Editing a helical minibinder against a DtxR-type protein

The starting design is an 88-residue minibinder that lays two helices against a largely helical surface of its target, an HTH dtxR-type domain-containing protein from the Terrabacteria group.

Target sequence: MESKKYSESLENYLEAICMHGGINVRSIDLAKQLKVSRASVNKAINTLIEEGLVEKELYGDISLTPKGKEISHKILWKHNLLKSFLINILKVEPEIANEEACGIEHSISDETGRKLEKFMEQLKTE

Starting design: QQLSAKDQKIVAAMKKQIFQIIKTAIQAIKAILDEDGDDDDDDKERRVRDVLRRARRLVRKDIRNMKEFIKYRKEKRKEKEEKKKRED

Co-folded model of the target and the binder:
Amino acid sequence: MESKKYSESLENYLEAICMHGGINVRSIDLAKQLKVSRASVNKAINTLIEEGLVEKELYGDISLTPKGKEISHKILWKHNLLKSFLINILKVEPEIANEEACGIEHSISDETGRKLEKFMEQLKTE
Amino acid sequence: QQLSAKDQKIVAAMKKQIFQIIKTAIQAIKAILDEDGDDDDDDKERRVRDVLRRARRLVRKDIRNMKEFIKYRKEKRKEKEEKKKRED
Repeated sequence: MESKKYSESLENYLEAICMHGGINVRSIDLAKQLKVSRASVNKAINTLIEEGLVEKELYGDISLTPKGKEISHKILWKHNLLKSFLINILKVEPEIANEEACGIEHSISDETGRKLEKFMEQLKTE
Repeated sequence: QQLSAKDQKIVAAMKKQIFQIIKTAIQAIKAILDEDGDDDDDDKERRVRDVLRRARRLVRKDIRNMKEFIKYRKEKRKEKEEKKKRED
């Protein structure tokens, strides 16, 4: 059971930072990807810094802390797992699968994700 | 061109329905896999495959309907814009 849960919005920022490499990420790239203002990015980044998940680098770039990296990897793992499930099992088109995975990844537990992943691997070998 | 605000709300409702079908399917699969009785894996696999077959049918139908709605509403908006340009 997780001791702390972050909002869907903050998890989306963590995922985006991780997708950009997690080190020396520019706030403008996050704003473009998430389709939000730079002010919104700055506000979310400050919250993530307060939570110990992100730190500012020299020249203002953004990097994940070790704790932030751990959480971000779990979110990204769930995203990719759900996207694969939608594409390969439910035969959903990739663009729609990516969008729906973003909606679902925040609502399933790590335990449910692990069971789904194991099941999907069994289907491939069979 | 982008959909109207009204049409965007309709599309959002369609996406929410698709989301619920997928979530329900995942929960059903989890429930089957969590059942005691590791010795009946063939039965669990059959039941999971039935859940997947139904979910696939429902999701694909709803996605098709959503895409057709979006295409139709964009075509109507484009026709309205072209008619307005000729009148100007």

On the binder's first helix, F19, I22, I26, I29 and L33 cover a hydrophobic strip that includes the target's F85, L86, I104 and F119. Binder K15 and D34 flank it with salt bridges to target E99 and K115. On the second helix, V48, L52 and I63 add packing, R56 hydrogen-bonds to the backbone of target I89, and K67 pairs with target E93.

All structures and binding outcomes here are computed rather than measured. Each mutant is made from, and compared with, the best design so far, called the baseline.

Problem: What would you expect if E45D were applied to the binder?

Solution: Expect much weaker binding. E45, on the second helix, sits near the like charge of target E126. Aspartate keeps that charge on a shorter side chain and favors helices less, which may matter, but no reliable pose emerges to explain so large a loss.

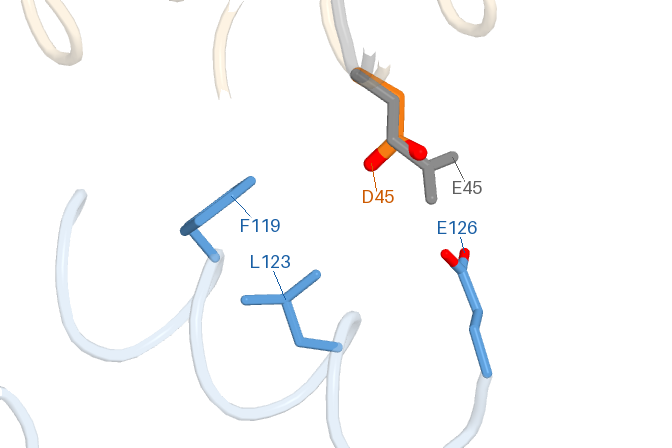
E45D overlaid on the baseline pose near target F119, L123 and E126, with the old side chain gray, the new one orange and target residues blue. In every panel, a dashed line is a polar contact in that particular model; a bond that most other predictions lack is treated as absent in the text.

Problem: Does K67E hurt or help binding?

Solution: It is predicted to hurt badly. The binder's salt bridge to target E93 gives way to two acids that probably repel, and the complex cannot be placed with confidence.

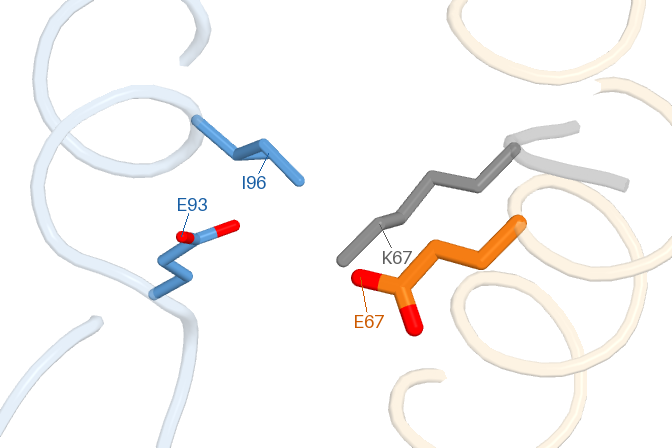
K67E beside target E93 and I96.

Problem: How does K67R change binding?

Solution: It sharply erodes predicted binding, leaving no dependable pose. Arginine keeps the positive charge, so charge alone seems insufficient. Lysine's size or flexibility may suit the pairing with target E93.

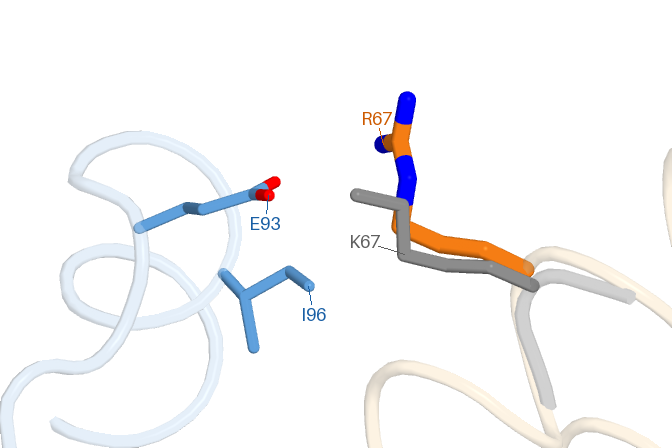
K67R overlaid on the baseline pose, with target E93 and I96.

Problem: How would you characterise the outcome of R56F?

Solution: Greatly impaired binding is predicted, with no settled pose. Binder R56 rests against target L90 and donates a hydrogen bond to the I89 backbone. Phenylalanine cannot make that bond, a plausible reason for the loss.

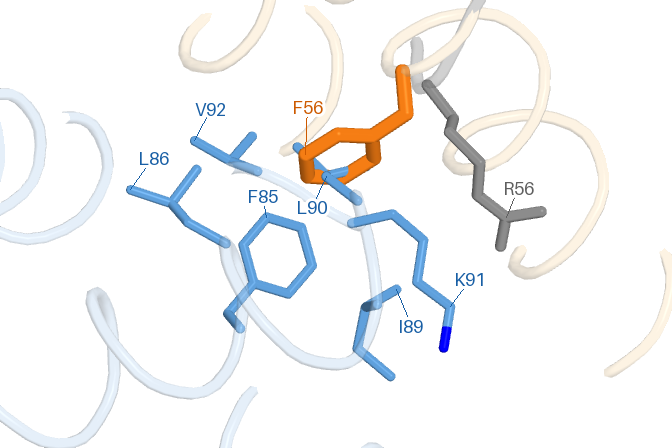
R56F overlaid on the baseline pose, near target I89, L90 and K91.

Problem: What would you expect from I18F?

Solution: Expect roughly unchanged binding. On the first helix, I18 only grazes target E100, while the larger ring packs against it. Binder F19 and I26 gain contacts, but I22 leaves E100 and the K15 salt bridge breaks. These changes may cancel, and the baseline stays.

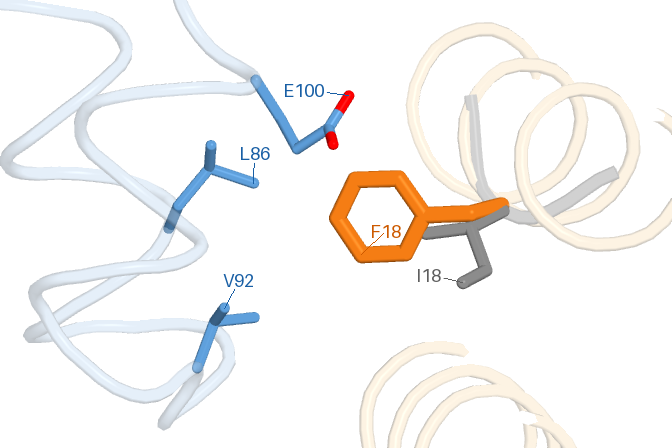
I18F with target L86, V92 and E100.

Problem: Does L33K hurt or help?

Solution: It hurts greatly in the prediction, and the binder's placement becomes uncertain. L33 lies against the ring of target F119, where a charged lysine is probably a poor substitute for a hydrophobic side chain.

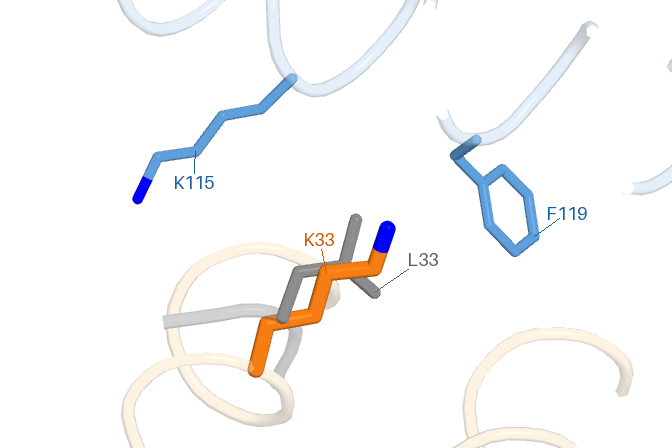
L33K overlaid on the baseline pose, with target K115 and F119.

Problem: How does A13Q/E45M/L52V/I63H change binding?

Solution: It boosts predicted binding and becomes the baseline. M45 removes an acid near target E126 and packs against F119 and L123. H63 keeps isoleucine's contacts with target V92 and I96 and adds a hydrogen bond to E100. The smaller V52 keeps target I89 but loses F85 and F119, while position 13 has no stable contact before or after. M45 and H63 look useful, but no single edit can be credited.

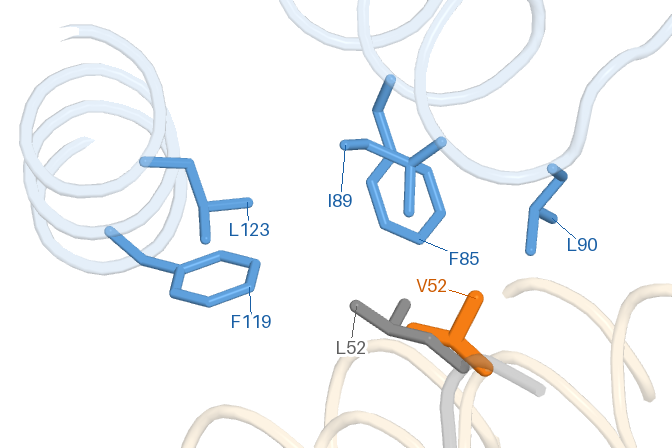
L52V among target F85, I89, L90 and F119.

Problem: How would you characterise the outcome of Q20N?

Solution: Improved binding is predicted, and the edit is carried forward. Neither amide at this first-helix position touches the target consistently, so the contacts do not explain the gain.

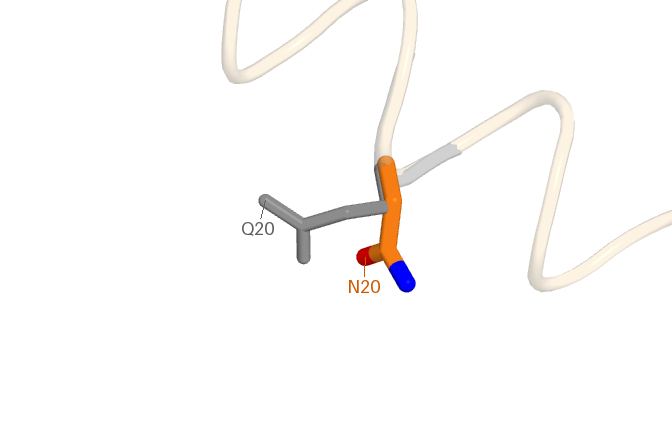
Q20N, with no target residue near enough to draw.

Problem: What would you expect from Q27P/K30R/R56H/K67M?

Solution: Expect much weaker binding, with no trustworthy pose. Q27 only brushes target T112, but proline there may disrupt the first helix. R30 replaces a lysine lying against target E111, T112 and K115. H56 may be too short to reach the target's I89 backbone, and M67 cannot form a salt bridge with E93. Any of these could contribute.

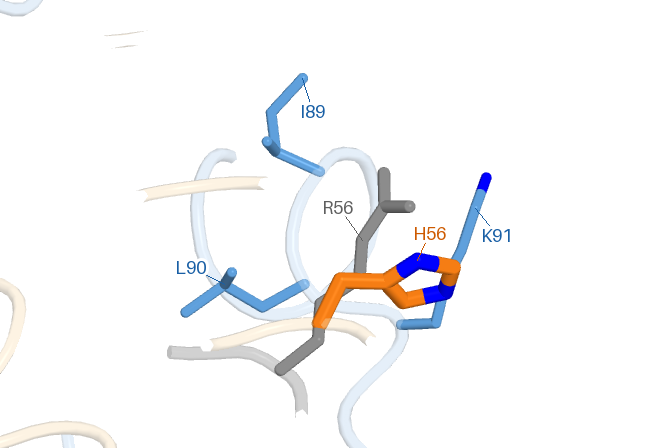
R56H with target I89, L90 and K91.

Problem: Does R56D hurt or help?

Solution: It hurts predicted binding severely. In this baseline R56 lies near the like charge of target K91, so an acid might seem attractive. Yet D56 loses the backbone hydrogen bond and scarcely reaches target L90, and the binder's K67 salt bridge disappears too. Together with R56F, this suggests that reach and hydrogen-bond donation matter here.

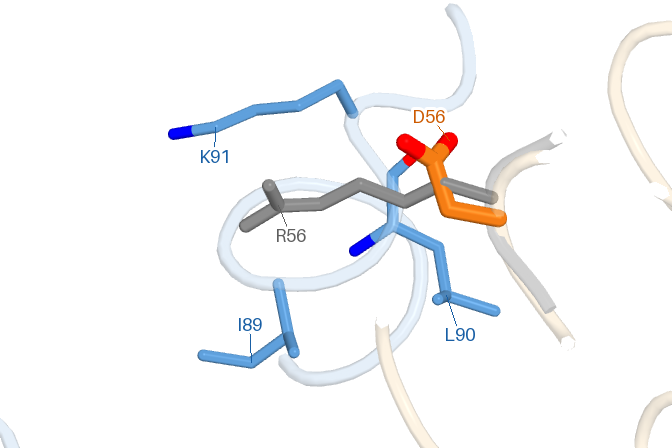
R56D with target I89, L90 and K91.

Problem: How does K15S change binding?

Solution: It strongly erodes modelled binding. Short, neutral serine loses the salt bridge to target E99, and binder I26, I29 and K30 each lose some packing. A new bridge from binder R49 to target E126 does not compensate, suggesting that K15 helps seat the first helix.

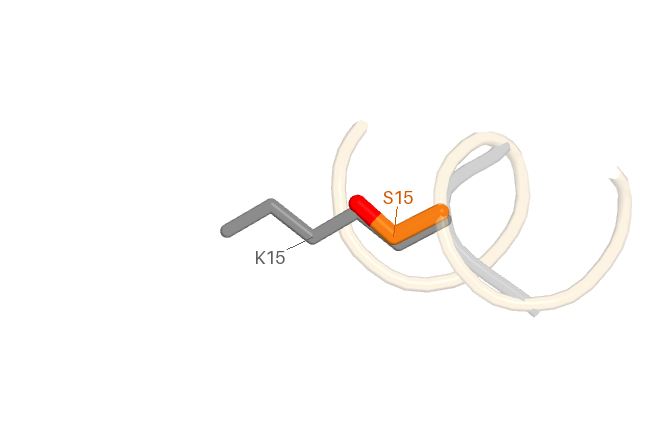
K15S with the old binder overlaid on the new pose and no target residue near enough to draw.

Problem: How would you characterise the outcome of I26V?

Solution: Impaired binding is predicted. I26 packs against target F85 and L116, whereas valine, one carbon smaller, meets I104 in a shifted pose. Binder K30 and L33 gain hydrogen bonds, but F19 and I22 lose target I104 and the K15 salt bridge breaks. Isoleucine's extra bulk seems to hold the helix in position.

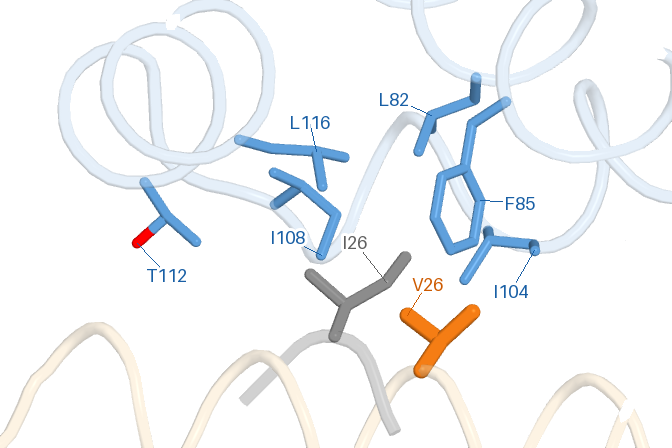
I26V among target F85, I104, I108 and L116.

Problem: What would you expect from V48A?

Solution: Expect stronger binding, probably, and this mutant becomes the baseline. Alanine still touches target F119, while binder V52 now reaches that ring too and R49 meets target L123. The smaller, helix-friendly residue may let the second helix settle closer.

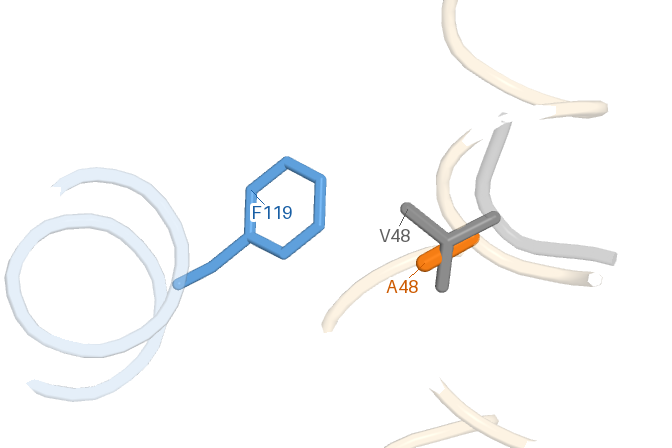
V48A beside target F119.

Problem: Does I18F/I26L/L33W/M45L hurt or help?

Solution: It is predicted to hurt greatly. F18 packs against target L86 and E100, L26 adds target I108, and W33 adds target Q122. However, L45 loses methionine's contacts with target Q122 and L123, and binder K23 and H63 lose packing. Extra bulk on the first helix may unseat the second, though the edits' effects cannot be separated.

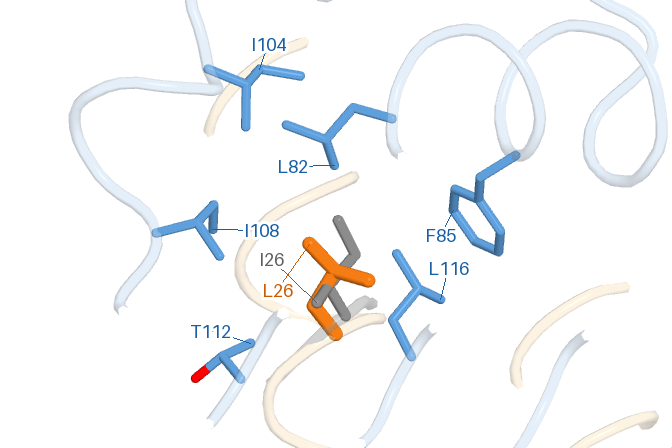
I26L among target F85, I104, I108 and L116.

Problem: How does I26V/D34Y/R49I/V52I change binding?

Solution: It erodes computed binding. Y34 trades the salt bridge with target K115 for packing there and hydrogen bonds to T112. I49 keeps target L123 and I52 adds target L90, but V26 only skims target F85 and I108, and the binder's K15 salt bridge is lost. I26V is a suspect, given its effect alone on an earlier baseline.

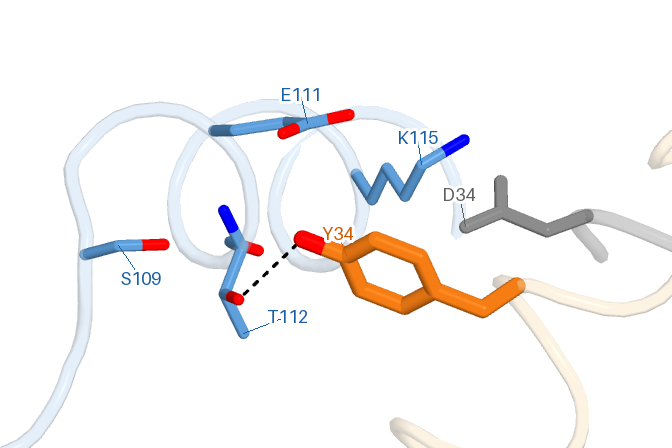
D34Y with target E111, T112 and K115.

Problem: How would you characterise the outcome of I29M?

Solution: Impaired binding is expected. I29 touches both target F85 and F119, while methionine keeps only F119. The pose shifts, and despite some new contacts, binder F19 leaves target G103 and I104 and the K15 salt bridge breaks. A compact, branched side chain probably fits these rings better.

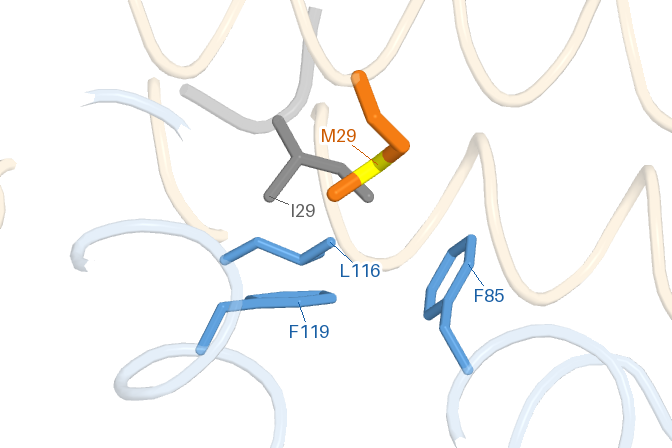
I29M with target F85, L116 and F119.

The best design is A13Q/Q20N/E45M/V48A/L52V/I63H, predicted to bind far better than the start, with a confidently modelled interface.

Final sequence: QQLSAKDQKIVAQMKKQIFNIIKTAIQAIKAILDEDGDDDDDDKMRRARDVVRRARRLVRKDHRNMKEFIKYRKEKRKEKEEKKKRED

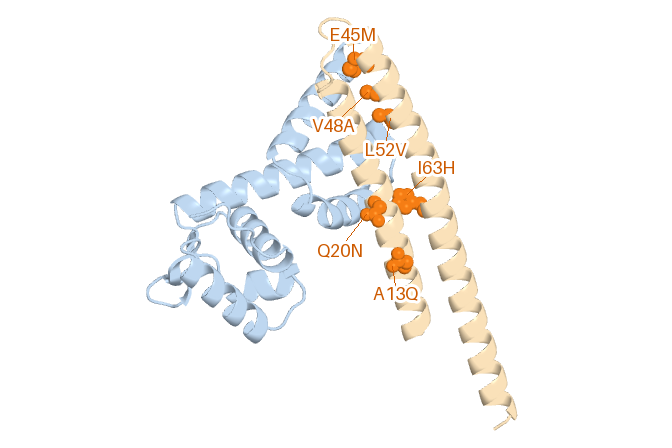
The final complex, with the target pale blue, the binder pale orange and side chains that differ from the start as orange spheres.

Against this target, the predictions favor a closely fitted hydrophobic core. On the binder's first helix, that means F19 and I22 by target I104, isoleucines at 26 and 29 against target F85, and leucine at 33 against target F119. On the second, they favor a small alanine at 48 and, as a group, a long nonpolar M45, a compact V52 and a hydrogen-bonding H63. N20 is favored without an evident contact.

Around the core, the predictions favor lysines at 15 and 67 for target E99 and E93, and arginine at 56 for the target's I89 backbone. They disfavor replacing those polar anchors, putting lysine at 33 or aspartate at 45, and reshaping positions 26 and 29. Even conservative swaps can be costly, and new contacts at one position often come with losses elsewhere.